Editing a nanobody against a UPF0033 domain

The target is a UPF0033 domain-containing protein from Rhodospirillales: MTIEKKHFLDITADVCPMTFVKTRLLIEKMSSGENAEIRLVGAEPIENVPASVRELGHTVLKIEPEEQDSKSGDNIVHLLTIHKN

The starting nanobody, numbered sequentially rather than by an antibody scheme, is: QVQLVESGGGSVQAGGSLRLSCAASGSTDSIAFMGWFRQAPGKEREGVAALLVGSGFKYYANSVKGRFTVSLDNAKNTVYLQMNSLKPEDTALYYCAALSLKSYSGYSDNYLDYWGQGTQVTVSA

Computed backbone of the complex, before any changes:
Amino acid sequence: MTIEKKHFLDITADVCPMTFVKTRLLIEKMSSGENAEIRLVGAEPIENVPASVRELGHTVLKIEPEEQDSKSGDNIVHLLTIHKN
Amino acid sequence: QVQLVESGGGSVQAGGSLRLSCAASGSTDSIAFMGWFRQAPGKEREGVAALLVGSGFKYYANSVKGRFTVSLDNAKNTVYLQMNSLKPEDTALYYCAALSLKSYSGYSDNYLDYWGQGTQVTVSA
């Protein structure tokens, strides 16, 4: 069984453009085929960080609330999983 | 351990210009980003302009495009913000920020955030 390297980035304390900046810097350090998890919160990052990942040519595997019993809203921390192509 | 020292703030009439400087010192070899944020009274802090050191990529907020220019002097580890055609709505406390690479030891990739104390820019009508 092969263990793949996994990257983690927490941008829950950041605002635009730092959210985008940190995500782009993370991707630049990754190798093709690697995955990363990104913690983020807020309506703008939840919409725009995944969009930026796709615009850079990479794959969004999923984005979902970190906690199971979360109500709707942008105040809930989400985990974004990405794959570098 | 990065220290950021801002300068160049002040008061100016609308239509005027100011140039902000932010000098980085300390462990500057691993700085990957330098940029400018601002906060007006009663508002949330917002990004103004930024520069990624390796790629040279530049970002500008829509409200300042065409008026502000960010640049970097690598030899001095100093980022500049040239602010032209200033408007009263540009009045804010301006902060320099930098990201330094954290070691890859352990299980996660992180950047260390460094912030200056801020410099006031006031634009009167």

All structures and outcomes here are computed, and none has been measured.

Step 1 makes the edits Y59R, Y107S and D109L in the starting binder, our first reference. Tyr59 in CDR2 rests on target Pro17. In CDR3, Tyr107 grazes target Lys6, while Asp109 hydrogen-bonds to His7, pairs backbones with Phe8 and touches Leu26. The variant's affinity probably stays level with the reference. Arg59 meets Phe20, Leu109 keeps only Leu26, and Ser107 takes over the backbone pairing, which may offset what position 109 loses.

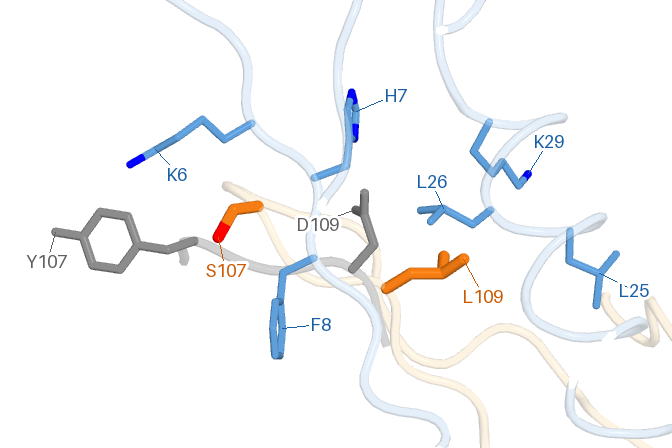
D109L and Y107S near target His7, Phe8 and Leu26, with old side chains gray, new ones orange and target residues blue. Throughout, dashed lines are the polar contacts of just the one model drawn; some don't hold up in repeat predictions, and the text doesn't count them.

Step 2 combines F57L and Y59S in CDR2, where Phe57 lies against target Phe20 and Arg24, and Tyr59 against Pro17. The predicted verdict is a loss. No reliable pose emerges, but removing both rings plausibly leaves this largely hydrophobic patch poorly covered.

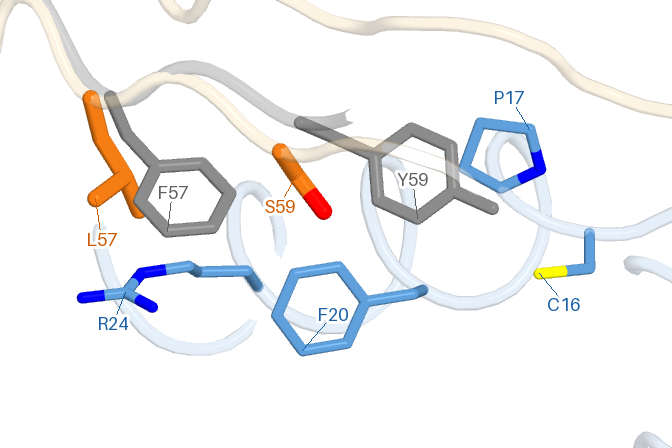
F57L and Y59S beside target Pro17, Phe20 and Arg24.

Step 3 brings A32I, L99M and Y111L. Ala32 in CDR1 and Tyr111 in CDR3 both touch target Leu25, and Leu99 meets Met18 and Lys22. Compared with the reference, these edits produce looser predicted binding. The variant cannot be placed with confidence. All the new side chains are hydrophobic, so shape may be the problem, though no one edit can be blamed.

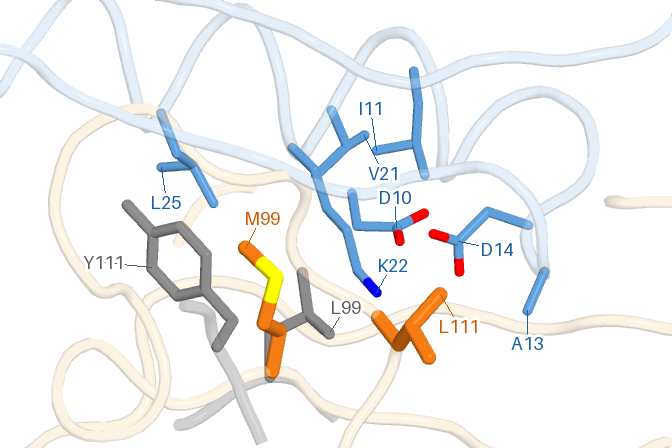
L99M and Y111L near target Lys22 and Leu25, with the variant laid onto the earlier pose.

Step 4 makes A97L and Y107N in CDR3. Ala97 has no lasting contact, and Tyr107 only brushes target Lys6. This binder is likely on par with the reference. Leu97 reaches Met18 and Asn107 skims Lys5, but the binder's Asp113 loses its salt bridge to Lys22, so the changes may cancel.

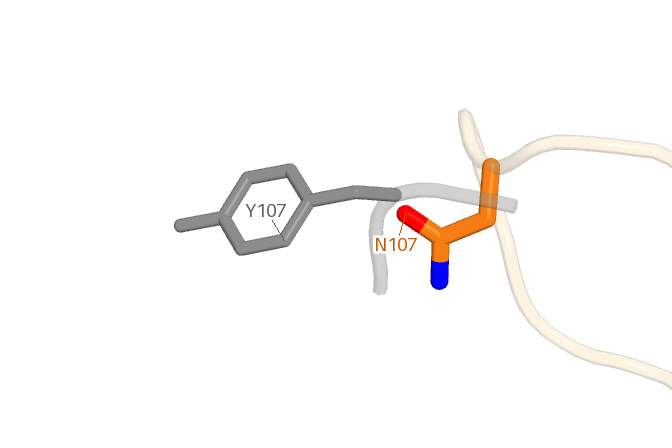
Y107N, with the old binder laid onto the new pose and no target residue near enough to draw.

Step 5 introduces Y104T, D109Y and Y111V in CDR3. Tyr104 leans on target Lys29, Asp109 binds the strand at His7 and Phe8, and Tyr111 covers Leu25. Following these edits, the modelled complex is about equally stable. Thr104 makes no regular contact, but Tyr109 inherits Lys29, the binder's Leu101 picks up Leu25, and Val111 meets Lys22. The loop seems able to share out its contacts in several ways.

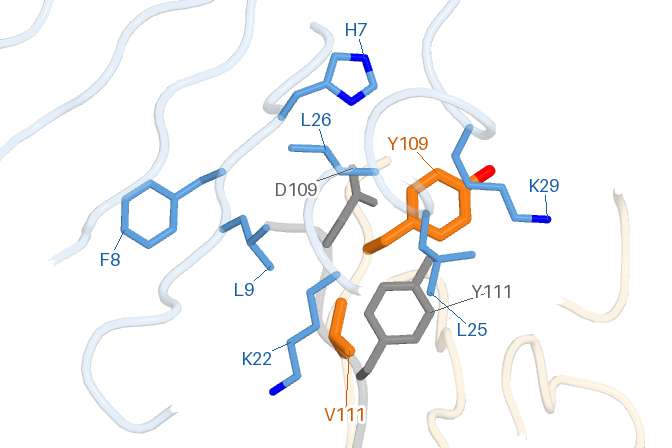
D109Y and Y111V near target Phe8, Lys22, Leu25 and Lys29.

Step 6 pairs Y107P with D113R. Tyr107 is peripheral, while Asp113, also in CDR3, forms a salt bridge with target Lys22 but sits near the like charge of Asp14. Affinity probably remains at the level of the reference. Pro107 grazes Phe8, and Arg113 bridges to Asp14 while lying near Lys22. Between opposite charges, a reversal apparently just exchanges the attraction and the repulsion.

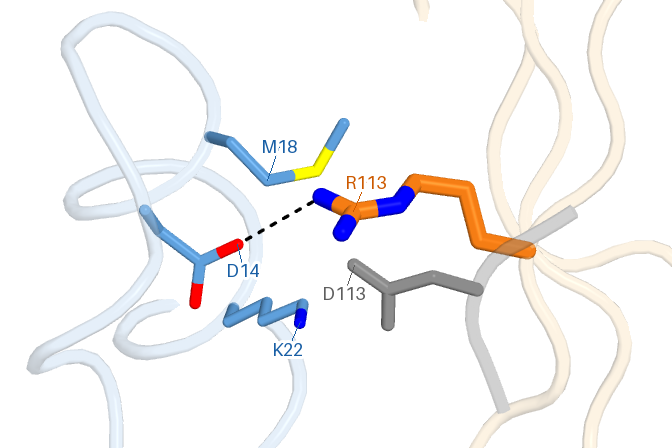
D113R with target Asp14, Met18 and Lys22.

Step 7 makes Y59Q and D113Y, replacing the ring on target Pro17 and the carboxylate beside Lys22. The computed result is a loss. With no dependable pose, the cause is uncertain. Both positions have accepted arginine, so neither original residue looks essential, but glutamine may cover too little at 59, or tyrosine may crowd 113.

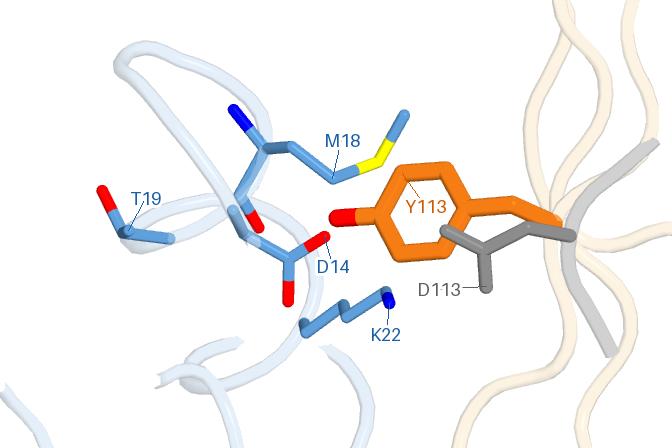
D113Y near target Asp14 and Lys22, with the variant laid onto the earlier pose.

Step 8 applies G106S, D109T and D113N. Gly106 in CDR3 has no stable contact, Asp109 holds target His7, Phe8 and Leu26, and Asp113 pairs with Lys22. The edits give predicted binding equivalent to the reference. Ser106 brushes Lys6 and His7, Thr109 keeps the backbone bond to Phe8, and Asn113 hydrogen-bonds to Lys22. Neither acid seems necessary, and a backbone bond needs no particular side chain.

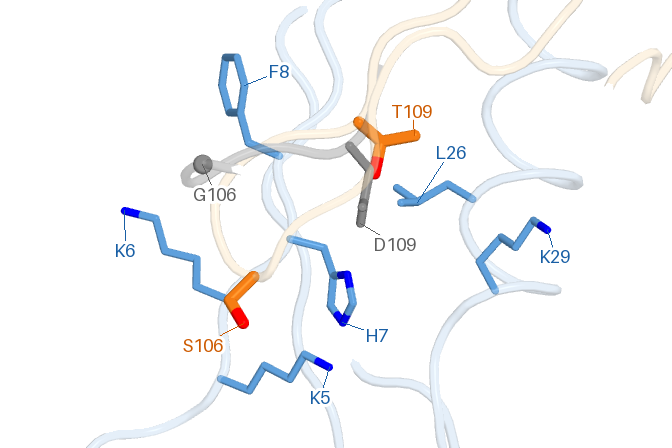
D109T and G106S near target Lys6, His7 and Phe8.

Step 9 combines L52R, L99I and Y111E. Leu52 in CDR2 sits on target Val21, Arg24 and Leu25, Leu99 on Met18 and Lys22, and Tyr111 on Leu25. The binder is likely looser than the reference. Its pose is unresolved. Arginine at 52 would put positive charge on a hydrophobic patch beside Arg24, a plausible cost, although the other edits may contribute.

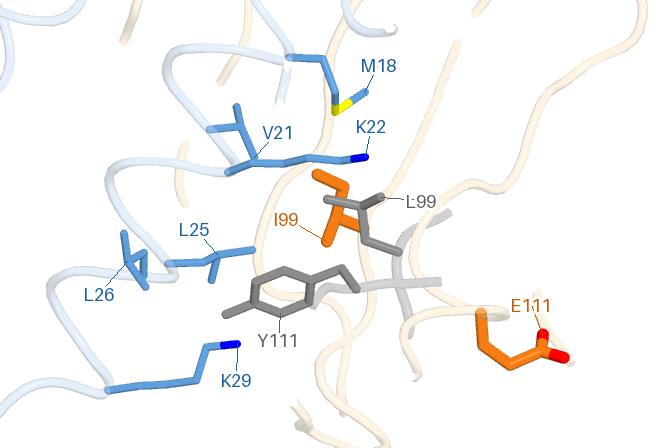
L99I and Y111E near target Met18, Lys22 and Leu25.

Step 10 makes A32D, S103L and N110M. Ala32 touches target Leu25, while Ser103 and Asn110 in CDR3 have no persistent contacts. After these edits, the complex is predicted to be more stable, and the variant becomes the reference. Asp32 keeps Leu25 and adds a salt bridge to Lys29, Leu103 settles against His7 and Lys29, and Met110 stays clear of the target. Charge pairing and added nonpolar contact could both help, but their shares cannot be separated.

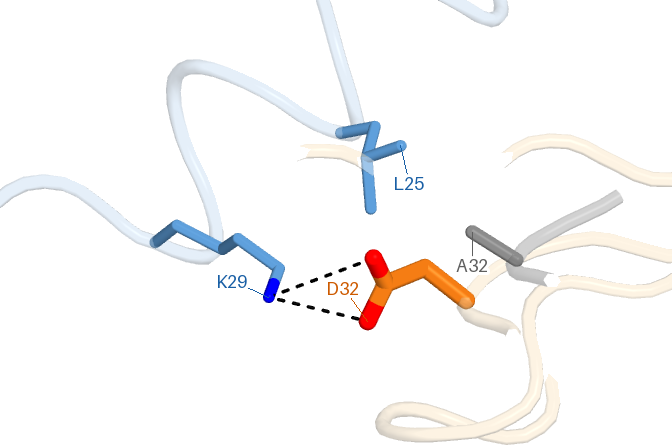
A32D beside target Leu25 and Lys29.

Step 11 adds A97D, D109V and Y111D. In the new reference, Ala97 still lacks a contact, Asp109 hydrogen-bonds to target His7, and Tyr111 lies on Leu9 and Lys22. Affinity probably rises above the reference, and all three edits are carried forward. Asp97 just reaches Met18, Val109 lies against His7 and Phe8, and Asp111 forms a salt bridge with Lys22. The binder's Leu103 also gains Met30. The bridge may matter, as may valine, a residue well suited to strands.

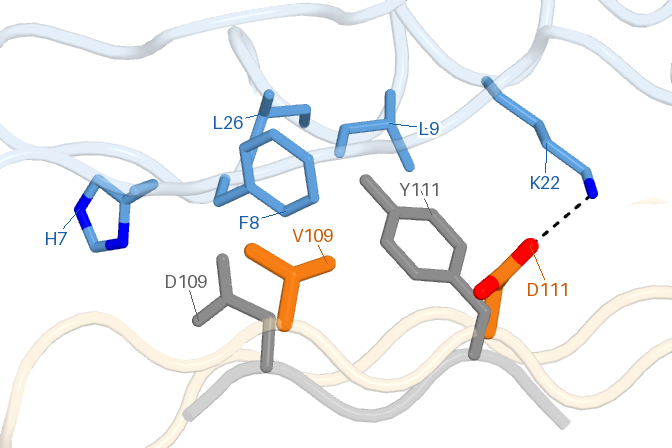
D109V and Y111D near target His7, Phe8 and Lys22.

Step 12 introduces L52M, L99D and L103D. Leu52 covers target Val21, Arg24 and Leu25, Leu99 touches Lys22, and Leu103 nestles among His7, Leu26, Lys29 and Met30. The prediction is a large loss, with no trustworthy pose. Despite the nearby lysines, aspartate is probably a poor substitute where leucine shields nonpolar surface, because burying a carboxylate strips away its water.

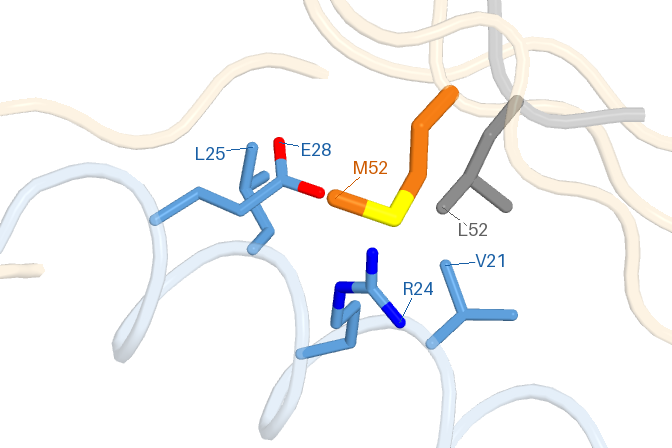
L52M near target Val21, Arg24 and Leu25.

Step 13 pairs D32G with Y107S. Asp32 touches target Leu25 and bridges to Lys29, and Tyr107 now spreads over Lys5, Lys6, His7 and Glu34. These edits produce weaker predicted binding than the reference. Gly32 scarcely reaches Leu25, Ser107 only skims the strand, and the binder's Leu101 loses a backbone hydrogen bond to Lys29. Since Y107S was tolerated in step 1, the lost salt bridge is the likelier cause, though the tyrosine had less contact to lose then.

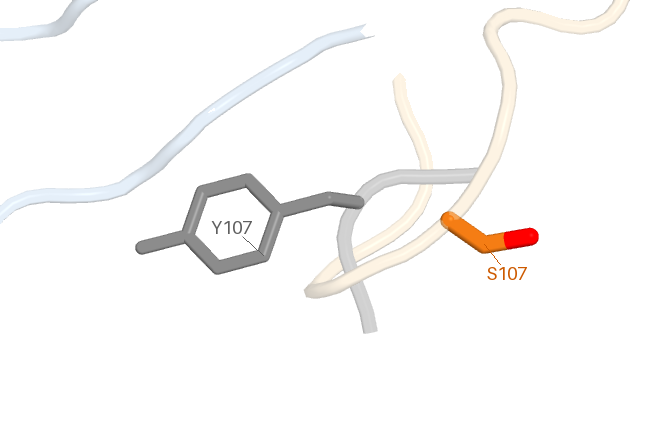
Y107S, with the old binder laid onto the new pose and no target residue within drawing range.

Step 14 makes L101F and D113N. Leu101 in CDR3 lies along target Lys22, Leu25 and Lys29, with its backbone bonded to Lys29, and Asp113 sits near the like-charged Asp14. The binder is likely comparable to the reference. Phe101 extends to Leu9 and Leu26 but loses the hydrogen bond, and Asn113 brushes Met18. The broader packing may simply balance the missing bond.

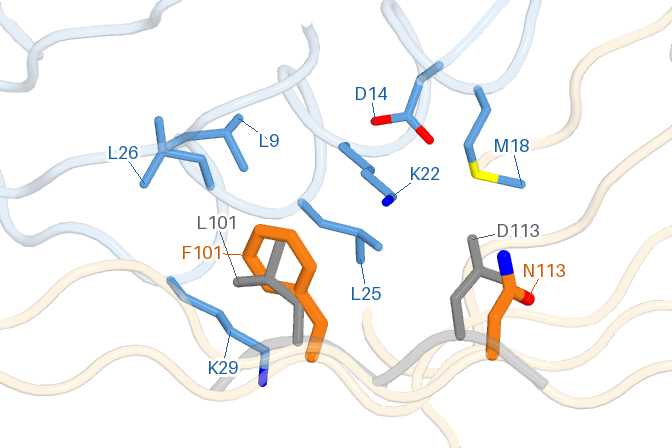
L101F and D113N near target Asp14, Lys22, Leu25 and Lys29.

Step 15 combines G54R and D111E. Gly54 in CDR2 makes no consistent contact, and Asp111 bridges to target Lys22. With these edits, the modelled complex is more stable, and it becomes the reference. Glu111 keeps the bridge and also lies against the lysine, which may reflect its longer reach, and the binder's Ser55 hydrogen-bonds to Glu28. Arg54 sits near the like charge of Lys29, so its contacts explain no benefit. Glu111 also appeared in the loss at step 9, suggesting that its context matters.

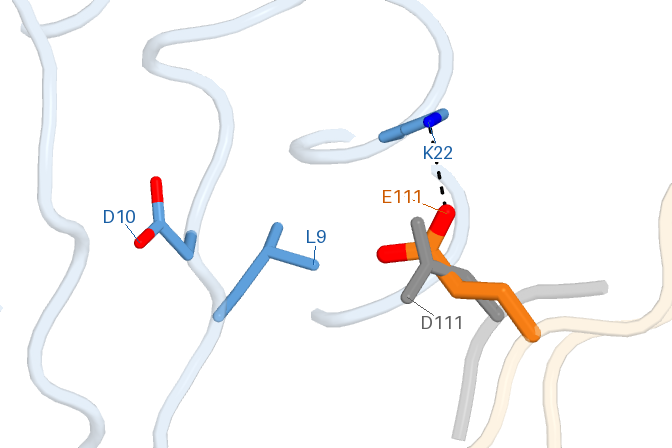
D111E with target Leu9, Asp10 and Lys22.

Step 16 brings D32M, F33I and R54D. Asp32 pairs with target Lys29, Phe33 in CDR1 rests on Met18 and Val21, and Arg54 lies near Lys29. The predicted outcome is a large loss. Met32 keeps only Leu25, Ile33 adds Lys22 and Leu25 to its neighbours, and Asp54 hardly reaches Lys29. The binder's Phe57 leaves Phe20, and Leu101 loses its bond to Lys29. Wider hydrophobic contact seems not to repay the lost bridge and ring.

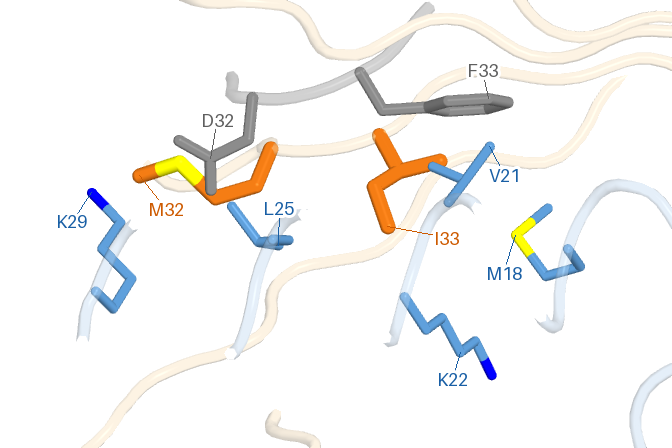
F33I and D32M near target Met18, Val21, Leu25 and Lys29.

Step 17 makes S105P and Y107G in CDR3. Ser105 has no steady partner, and Tyr107 pairs backbones with target Phe8. Compared with the reference, the edits give equivalent predicted binding. The backbone of Pro105 hydrogen-bonds to Lys6, while Gly107 and Val109 no longer pair with Phe8. One attachment to the strand may be standing in for another.

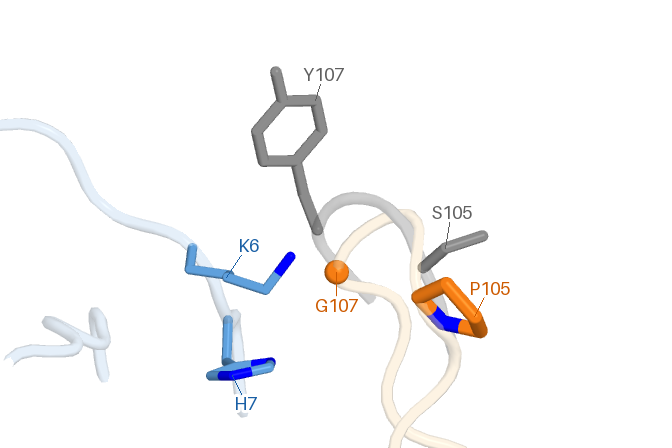
Y107G and S105P near target Lys6 and His7.

The best design is that of step 15, carrying A32D, G54R, A97D, S103L, D109V, N110M and Y111E. It is predicted to bind far better than the start, with moderate confidence in its interface: QVQLVESGGGSVQAGGSLRLSCAASGSTDSIDFMGWFRQAPGKEREGVAALLVRSGFKYYANSVKGRFTVSLDNAKNTVYLQMNSLKPEDTALYYCDALSLKLYSGYSVMELDYWGQGTQVTVSA

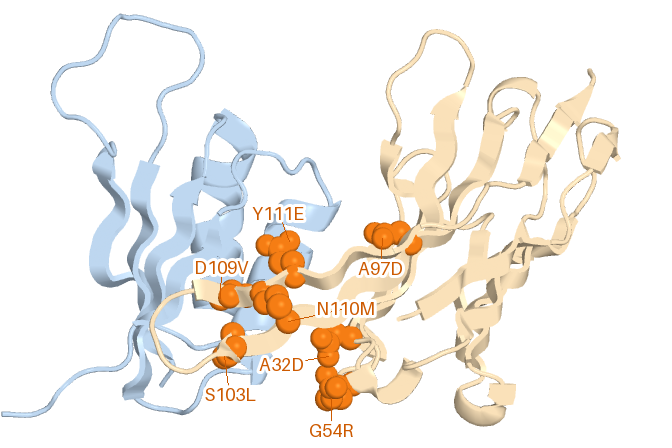
The final complex, with the target pale blue, the binder pale orange and side chains that differ from the start as orange spheres.

The predictions favor a binder that covers the target's helical face, from Pro17 to Leu25, with aromatic and aliphatic side chains: Phe33, framework Phe37, Leu52, Phe57, Tyr59 and Leu99. They favor acids beside the target's lysines, Asp32 at Lys29 and Glu111 at Lys22, and a leucine at 103 against His7, Lys29 and Met30. Along the strand at Phe8, binder positions 107 and 109 contribute backbone bonds and accept varied side chains.

The predictions disfavor giving up the acid at 32, replacing Leu52 or Leu99, trading away the rings at 33 and 57, and putting aspartate at 103. Reversing or removing the charge at 113 brings no predicted gain. Because every edit was made alongside others, these preferences remain inferences from groups of edits.